Tuning an antibody against an antibiotic biosynthesis monooxygenase

The starting design is an antibody Fv, a pair of heavy and light variable domains, that sits across helices and a neighboring strand of an antibiotic biosynthesis monooxygenase from an uncultured delta proteobacterium. All structures and binding effects described here are predicted by computer, and none has been measured.

Target sequence: MLAVSVLIEVYPEFIEQFMKAALRHANNTCAKEEGCLGFAVHRHENDPNRFFFYETYRSRKDFDDVHKVAPYLAEYNTLTAPWTKSKEILVWDGVSPDQKT

Starting design: VH: EVQLQESGPSLVKPSQTLSLTCSVTGDSVSRSAWSWIRKFPGNKLEYMGYIQASGEAYYHPSLKSRISITRDTSKNQHYLQLSSVTTEDTATYYCANVTLEYWGEGTLVTVSA VL: DIVLTQSPATLSVTPGDSVSLSCRASQSIFKDLHWYQQKSHESPRLLIKYASTLLSGIPSRFSGSGSGTDFTLSINSVETEDFGMYFCQQDLILPFTFGGGTKLEIK

Folding the sequences together gives this model.
């Protein structure tokens, strides 16, 4: 199991547009990708400009070869890039609970 | 381990179609996304496009009218076709996986009269 | 298209020197920047992904830093096997693009 964390800060004037696009992207990913096990969108408890995505994938291939090249990801990236002040992606190998192969 | 190997002609005449084959071992062509990259004289690299596990392809806009990336899952191969070539298409052509972690050895294709 | 500008074009050093290679993006690509090494007569080799994550099997003398538009690949104490071309590549916005490369050569 692979986890992906995305920490995002958006410019204040784009919070609502970003939220709408992020939720649509999360839905597209889980609906269209058999290897997407979850895509949770979180907003920071105090700073409305800050978001946290917690994504889980069956394998690294499901992230690298399916998710990263998806046309709806390309559209999402193009749409949201000008709204985004910063973004950091980290990739994590699952350790617990036990992973299926 | 994943291995890729390009094959095809090393010399192509202008206006012809360049056709290259990438043979894949250690992974299934139908389960992964595969790309073609070329390196021009002078060390300029271009990401030409990729084919997804679904069979759908993306192409660089400047090549869109001339490029085709296809696959044959029974042979575990994917293919590059570039039509109407000119001397400006002379380059070393690489196949790779889509995140460019695994690369073929590359094949030099010269376009000349 | 996102243009990646690498500098310097050529860097001449003696083994044991420490060096930094620059890649600048024409617009923010956040951390979606990857570094490759290509030695003579070899295919490119991925060294660093997402600006700073070193791939397994790559020597720890290599490191990457930066975000947004300015990125750096650092080699601490260059070894003779490190000479060759270095390229940055972005995969945030289609078409995916490469920098023009930096040649690391022996002085």
């Amino acid at each position: 199991m692979l986890a992906v964390s995305v920490l995002i800060e958006v410019y204040p004037e784009f919070i609502e547009q970003f939220m709408k696009a992020a939720l649509r992207h999360a839905n597209n990913t889980c609906a269209k990708e058999e290897g997407c096990l979850g895509f949770a969108v979180h907003r920071h408890e105090n700073d409305p400009n800050r978001f946290f995505f917690y994504e889980t994938y069956r394998s690294r291939k499901d992230f690298d070869d399916v998710h990263k090249v998806a046309p709806y990801l390309a559209e999402y990236n193009t749409l949201t890039a000008p709204w985004t002040k910063s973004k950091e992606i980290l990739v994590w190998d699952g350790v617990s609970p036990d992973q299926k192969t | 381990e994943v291995q890729l190997q390009e094959s095809g002609p090393s010399l192509v005449k202008p206006s012809q179609t360049l056709s290259l084959t990438c043979s894949v071992t250690g992974d299934s062509v139908s389960r992964s996304a595969w790309s073609w990259i070329r390196k021009f004289p002078g060390n300029k690299l271009e990401y030409m496009g990729y084919i997804q596990a679904s069979g759908e392809a993306y192409y660089h806009p400047s090549l869109k009218s001339r490029i085709s990336i296809t696959r044959d899952t029974s042979k575990n191969q994917h293919y590059l076709q570039l039509s109407s070539v000119t001397t400006e298409d002379t380059a070393t052509y690489y196949c790779a996986n889509v995140t460019l972690e695994y690369w073929g050895e590359g094949t030099l294709v010269t376009v000349s009269a | 298209d996102i243009v990646l500008t690498q500098s310097p074009a050529t860097l001449s050093v003696t083994p044991g020197d420490s060096v930094s290679l620059s890649c600048r993006a024409s617009q923010s690509i956040f951390k979606d920047l990857h570094w490759y090494q290509q030695k003579s007569h070899e295919s490119p080799r991925l060294l660093i992904k997402y600006a700073s994550t070193l791939l397994s099997g790559i020597p720890s003398r290599f490191s990457g830093s930066g975000s947004g538009t300015d990125f750096t690949l650092s080699i601490n104490s260059v070894e003779t096997e490190d000479f060759g071309m270095y390229f940055c590549q972005q995969d945030l916005i289609l078409p995916f693009t490469f920098g023009g490369g930096t040649k690391l050569e022996i002085k």

Residues are numbered sequentially along each chain. The heavy chain works on one helix: heavy Asp27, Ser32 and Ala33 gather around target Lys61 and Asp65, while heavy Tyr50, Gln52 and Val98 surround target Val69. Light Phe30 lies where another helix leads into the strand, and light Lys31, Asp32 and Asp91 form salt bridges with target Glu88, Lys87 and Lys68, respectively. Each candidate is made from the current lead and compared with it, beginning with this design.

What does light His34→Gln/Leu92→Gln do? Prediction: binding is weaker. Light position 34 makes no lasting target contact with either side chain. Light Gln92 keeps leucine's packing and backbone hydrogen bond with target Asn77 and adds a hydrogen bond to target Lys87, while light Tyr50 gains contact with target Val91. These contacts do not explain the loss, which could come from either substitution.

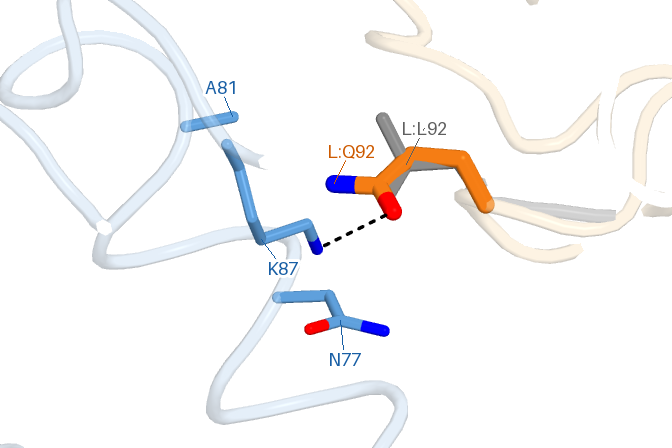
Light Leu92→Gln, with the old side chain in gray, the new one in orange, and target Asn77, Ala81 and Lys87 in blue. The close-ups each come from a single predicted structure, whose polar contacts are dashed; the text goes by what most predictions agree on, which may be fewer bonds.

How does heavy Gln52→Ser/light Phe30→Trp fare? Prediction: binding is much weaker. In the current lead, heavy Gln52 touches target Val69, and light Phe30 rests against target Ala81, Thr84, Ser86 and Lys87. The candidate cannot be placed reliably on the target. Serine may be too short or tryptophan too bulky, but their effects cannot be separated.

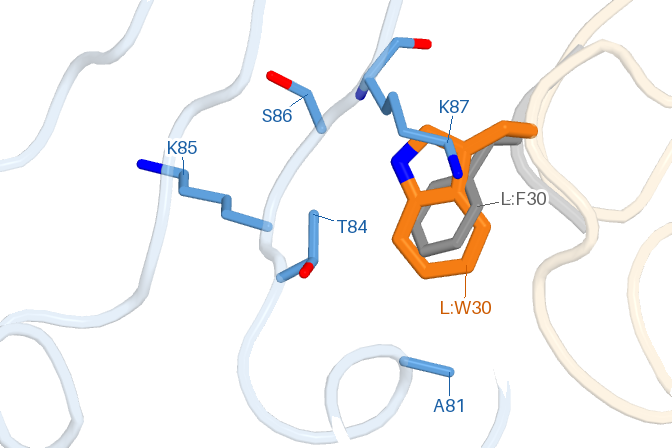
Light Phe30→Trp with target Ala81 and Thr84 through Lys87.

What about heavy Gln52→Phe? Prediction: this candidate binds more weakly. The ring keeps glutamine's contact with target Val69 and extends to target Ala70 and Pro71. Touching more surface does not help here, and the contacts leave the reason unclear.

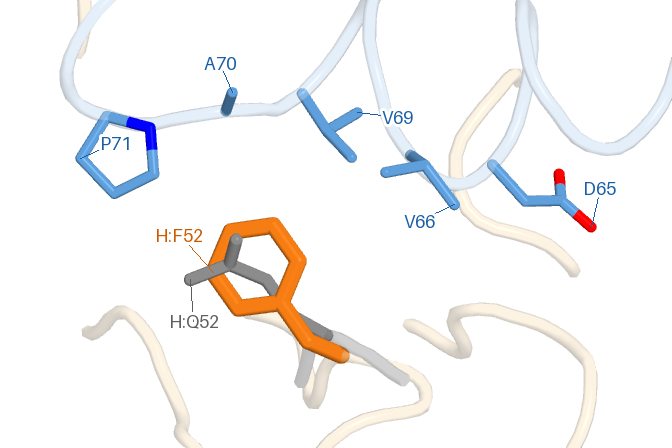
Heavy Gln52→Phe near target Val69, Ala70 and Pro71.

What happens with light Phe30→Glu? Prediction: binding weakens sharply. Phenylalanine covers the patch around target Ala81 and Thr84, whereas with glutamate no dependable binding arrangement emerges. A charged group is costly to pull out of water and probably cannot replace the ring's broad, nonpolar face.

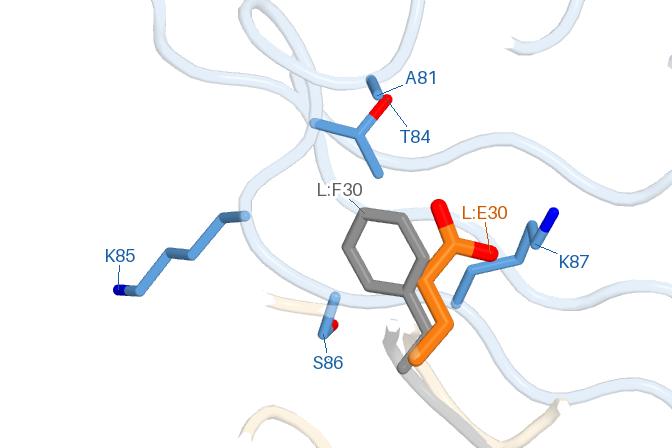
Light Phe30→Glu laid onto the current lead's pose, beside target Ala81 and Thr84 through Lys87.

How does heavy Ala33→Gly affect binding? Prediction: it becomes weaker. Alanine sits against target Asp65 and hydrogen bonds to it through the backbone, while glycine only grazes it. Removing the methyl group takes away packing surface and may also loosen the loop that positions that bond.

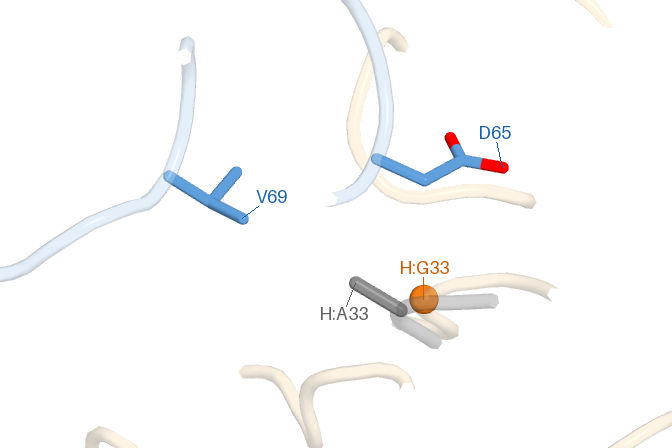
Heavy Ala33→Gly with target Asp65 and Val69.

What comes of heavy Ser32→Tyr/light Tyr50→Phe? Prediction: binding is far weaker. Heavy Ser32 normally hydrogen bonds to target Lys61 and Asp65, and light Tyr50 hydrogen bonds to target Lys68 while leaning on target Ile89. The candidate yields no trustworthy complex. Phenylalanine lacks tyrosine's hydrogen-bonding hydroxyl, which is one possible cause, though this pair isolates neither substitution.

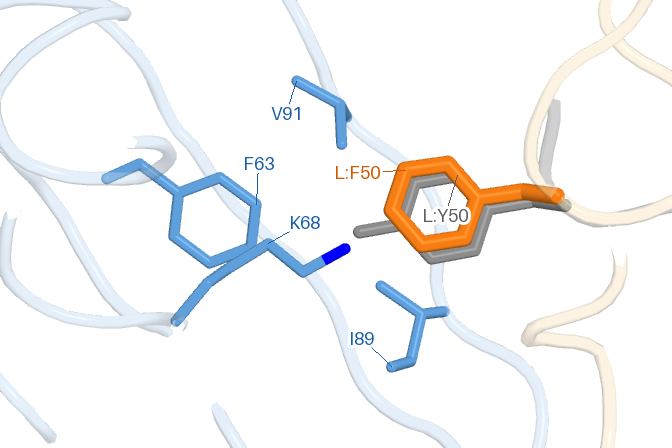
Light Tyr50→Phe laid onto the current lead's pose, with target Phe63, Lys68, Ile89 and Val91.

Where does light Phe30→Asp leave the design? Prediction: with much weaker binding. As with glutamate, a well-seated ring gives way to a model with no reliable placement. Both acids fail as single substitutions, suggesting that this patch needs nonpolar packing and tolerates negative charge poorly.

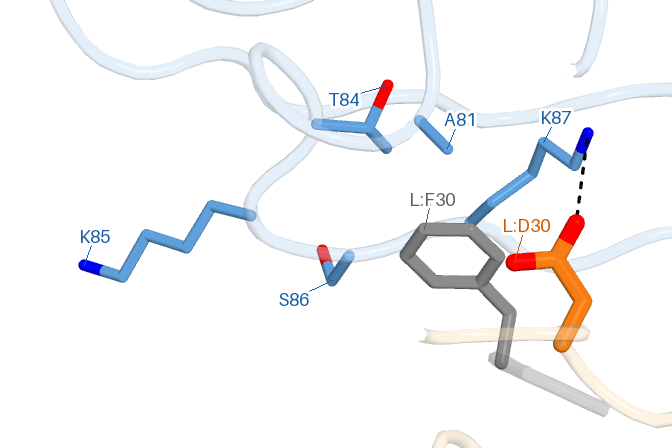
Light Phe30→Asp alongside target Ala81 and Thr84 through Lys87.

What is the effect of heavy Asn97→Trp/light Leu94→Phe? Prediction: binding strength drops steeply. Beforehand, heavy Asn97 has no consistent target contact and light Leu94 touches target Ala74. Afterward, the antibody's position is uncertain. Both substitutions add bulk, so crowding is plausible at either site.

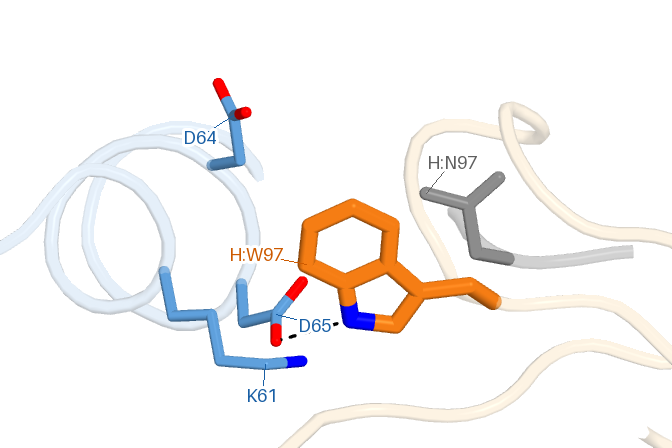
Heavy Asn97→Trp with target Lys61, Asp64 and Asp65.

And light Leu94→Phe alone? Prediction: binding is weaker. Leucine's contact with target Ala74 disappears, and the ring finds no stable replacement, perhaps because its flat shape fits less well. The loss is milder than with the previous pair, which suggests that heavy Trp97 adds harm in that combination.

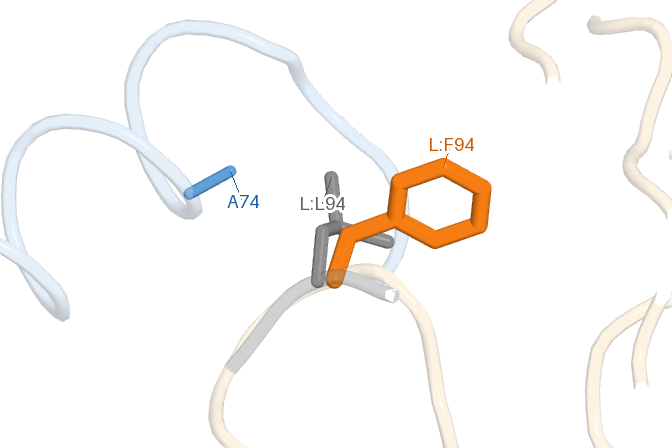
Light Leu94→Phe and target Ala74.

How does the design respond to heavy Arg31→Trp/Ala33→Lys? Prediction: it binds more weakly. Heavy Arg31 only brushes target Lys61, while heavy Ala33 holds target Asp65. In the candidate, the antibody sits differently: both new residues touch target Glu34, and heavy Lys33 hydrogen bonds to the backbone of target Cys30, Glu33 and Cys36. The larger side chains may not fit the original arrangement.

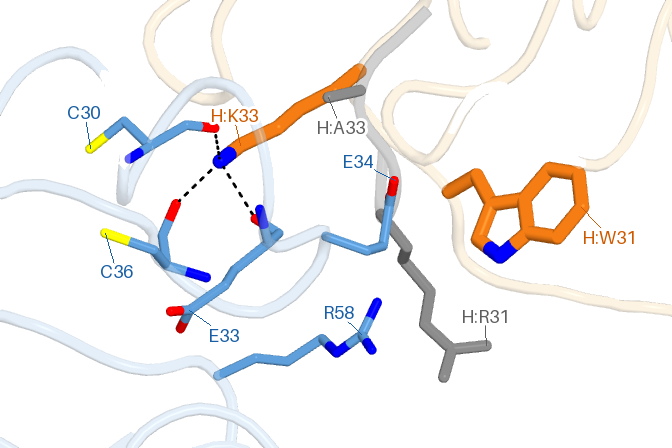
Heavy Arg31→Trp/Ala33→Lys, with the old binder laid onto the new pose near target Cys30, Glu33, Glu34 and Cys36.

What does light Asp32→Pro change? Prediction: binding weakens. Aspartate's salt bridge with target Lys87 is exchanged for proline's contact with target Ile89. That nonpolar contact apparently cannot make up for the lost charge pair, and proline may also strain the loop.

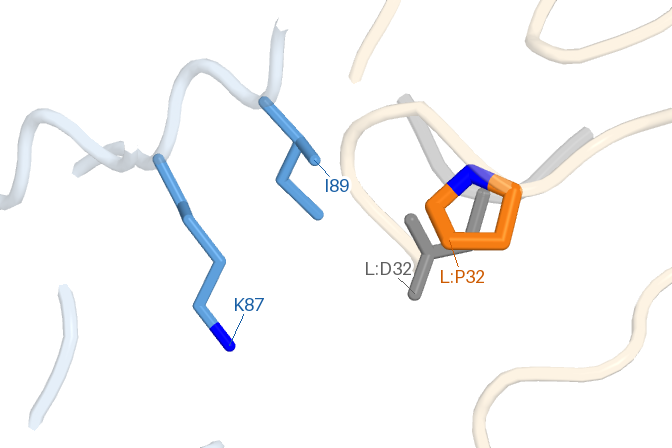
Light Asp32→Pro with target Lys87 and Ile89.

How does heavy Tyr50→Trp fare? Prediction: binding is stronger. Tyrosine lies against target Val69 and hydrogen bonds to its backbone, and tryptophan keeps only the packing. Its larger ring system may cover the nonpolar valine well enough to outweigh the missing bond. This candidate becomes the current lead.

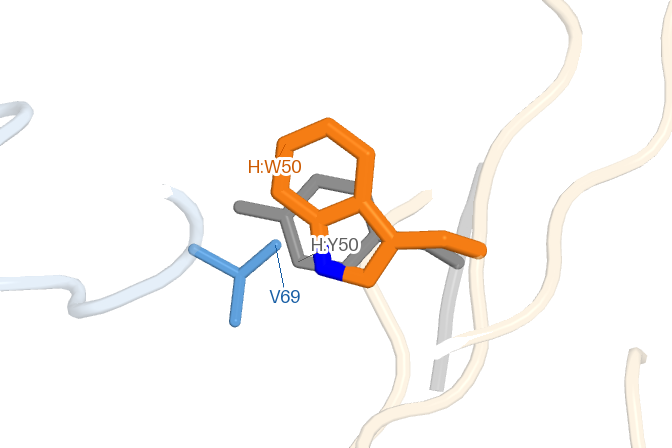
Heavy Tyr50→Trp beside target Val69.

What happens with heavy Val98→Leu? Prediction: binding is far weaker. Valine nestles against target Val69, but the leucine candidate has no convincing fit to the target. Since both side chains are nonpolar, shape is the likely issue: leucine reaches farther and may run out of room.

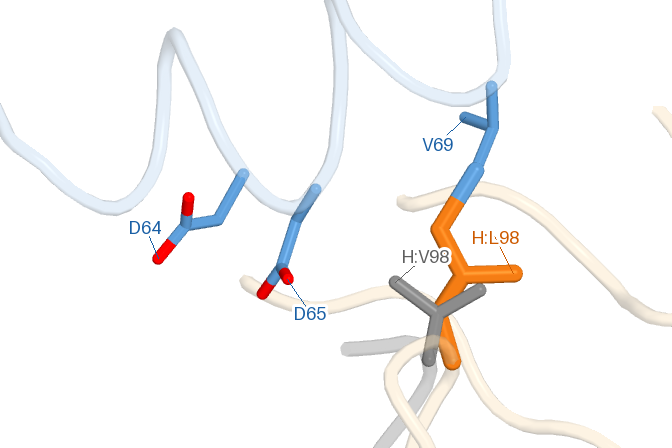
Heavy Val98→Leu with target Asp64, Asp65 and Val69.

What about light Thr53→Gln? Prediction: binding strengthens. Threonine makes no persistent target contact, whereas glutamine hydrogen bonds to the backbone of target Ile89. Its extra length probably brings a polar group within reach of the strand. Light Phe30 also picks up target Lys85. The substitution joins heavy Trp50 in the current lead.

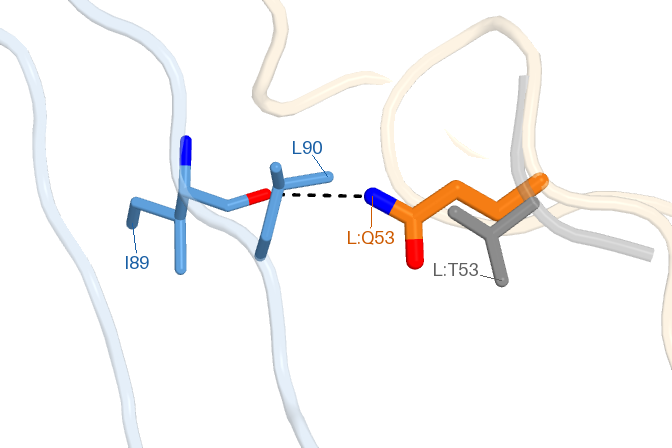
Light Thr53→Gln with target Ile89 and Leu90.

What comes of heavy Val98→Lys/light Ile93→His? Prediction: much weaker binding results. The original residues touch target Val69 and Asn77, respectively, and the candidate cannot be positioned with any certainty. A long, charged lysine may suit poorly a spot where leucine already fails, although histidine could contribute too.

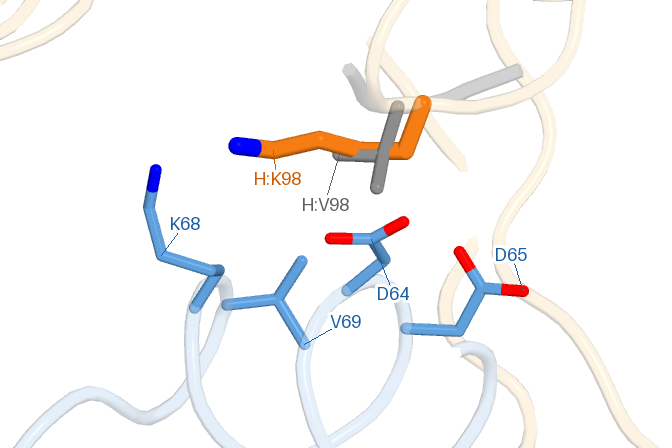
Heavy Val98→Lys among target Asp64, Asp65, Lys68 and Val69.

What is the effect of heavy Ser32→Tyr/Val98→Pro? Prediction: the candidate binds more strongly. Heavy Tyr32 trades serine's hydrogen bonds for packing against target Lys61, Asp65 and Val66. Heavy Pro98 keeps valine's contact with target Val69 and adds target Asp65. Nearby, heavy Asp27 settles against target Lys61, and heavy Ala33 stops packing against target Asp65 but bonds with it backbone to backbone. Heavy Arg31 comes close to the similarly charged target Arg58.

A broad ring along the helix and a compact proline may fit well together, but neither can take sole credit. Both enter the current lead. The presence of heavy Tyr32 here also casts suspicion on light Tyr50→Phe in their earlier pairing, though the surrounding sequence differs.

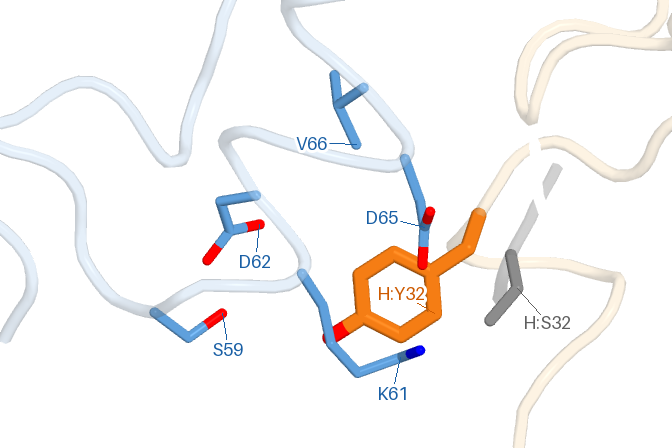
Heavy Ser32→Tyr with target Lys61, Asp65 and Val66.

What does light Leu92→Tyr do? Prediction: binding becomes much weaker. Tyrosine preserves leucine's packing and backbone hydrogen bond with target Asn77 and also reaches target Ala81, which light Phe30 stops touching. Heavy chain contacts shift too, with Ala33 leaving target Val69 and Asn97 meeting target Asp65. The new ring may compete with light Phe30 and disturb the wider fit.

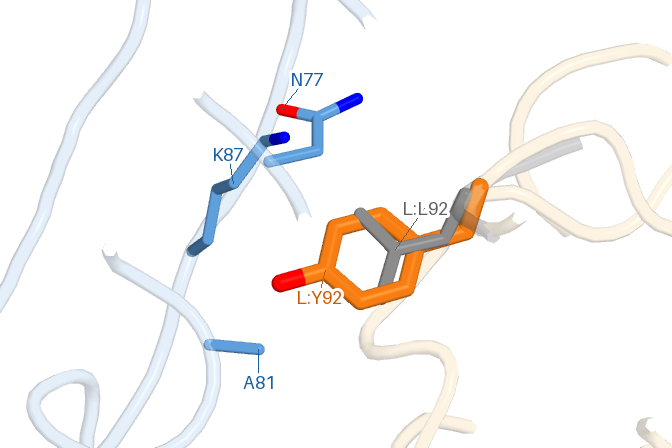
Light Leu92→Tyr near target Asn77, Ala81 and Lys87.

How does light Asp32→Glu affect binding? Prediction: it stays about the same. Glutamate keeps the salt bridge to target Lys87, adds another to target Lys68 and touches target Ile89. Meanwhile, heavy Gln52 loses target Val69 and light Phe30 loses target Lys85, so gains and losses may cancel. The current lead keeps aspartate.

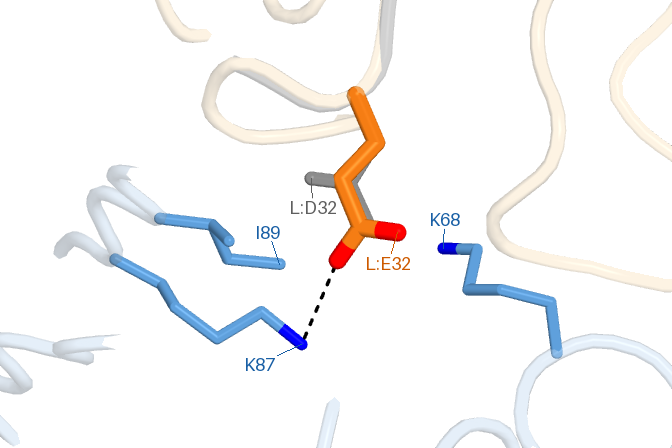
Light Asp32→Glu with target Lys68, Lys87 and Ile89.

The best design overall carries heavy Ser32→Tyr/Tyr50→Trp/Val98→Pro and light Thr53→Gln. Its predicted binding is much stronger than that of the starting design, and its interface is modelled with confidence.

Final design: VH: EVQLQESGPSLVKPSQTLSLTCSVTGDSVSRYAWSWIRKFPGNKLEYMGWIQASGEAYYHPSLKSRISITRDTSKNQHYLQLSSVTTEDTATYYCANPTLEYWGEGTLVTVSA VL: DIVLTQSPATLSVTPGDSVSLSCRASQSIFKDLHWYQQKSHESPRLLIKYASQLLSGIPSRFSGSGSGTDFTLSINSVETEDFGMYFCQQDLILPFTFGGGTKLEIK

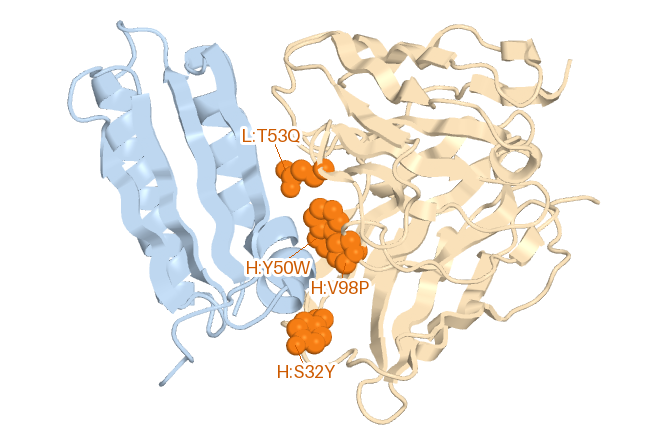
The final complex, with the target in pale blue, the antibody in pale orange and the substituted side chains as orange spheres.

Along the target helix from Lys61 to Val69, the predictions favor close packing with carefully sized side chains. That means tryptophan at heavy 50, tyrosine at heavy 32 together with compact proline at heavy 98, and alanine at heavy 33, whose backbone bonds to target Asp65. At heavy 52, glutamine does better than phenylalanine.

On the light chain, they favor phenylalanine at 30 for the patch around target Ala81, an acidic residue at 32 for target Lys87, and glutamine at 53 to reach the backbone of target Ile89. Leucines at light 92 and 94 suit target Asn77 and Ala74. Light Tyr50 and Asp91 remain as polar partners for target Lys68, and light Lys31 for target Glu88, although none is tested alone.

The predictions argue against acids at light 30, proline at light 32, glycine at heavy 33, longer side chains at heavy 98, and the aromatic rings tried at light 92 and 94. On this target, an added contact is no guarantee of stronger predicted binding, so each one is best weighed against what its neighbors lose.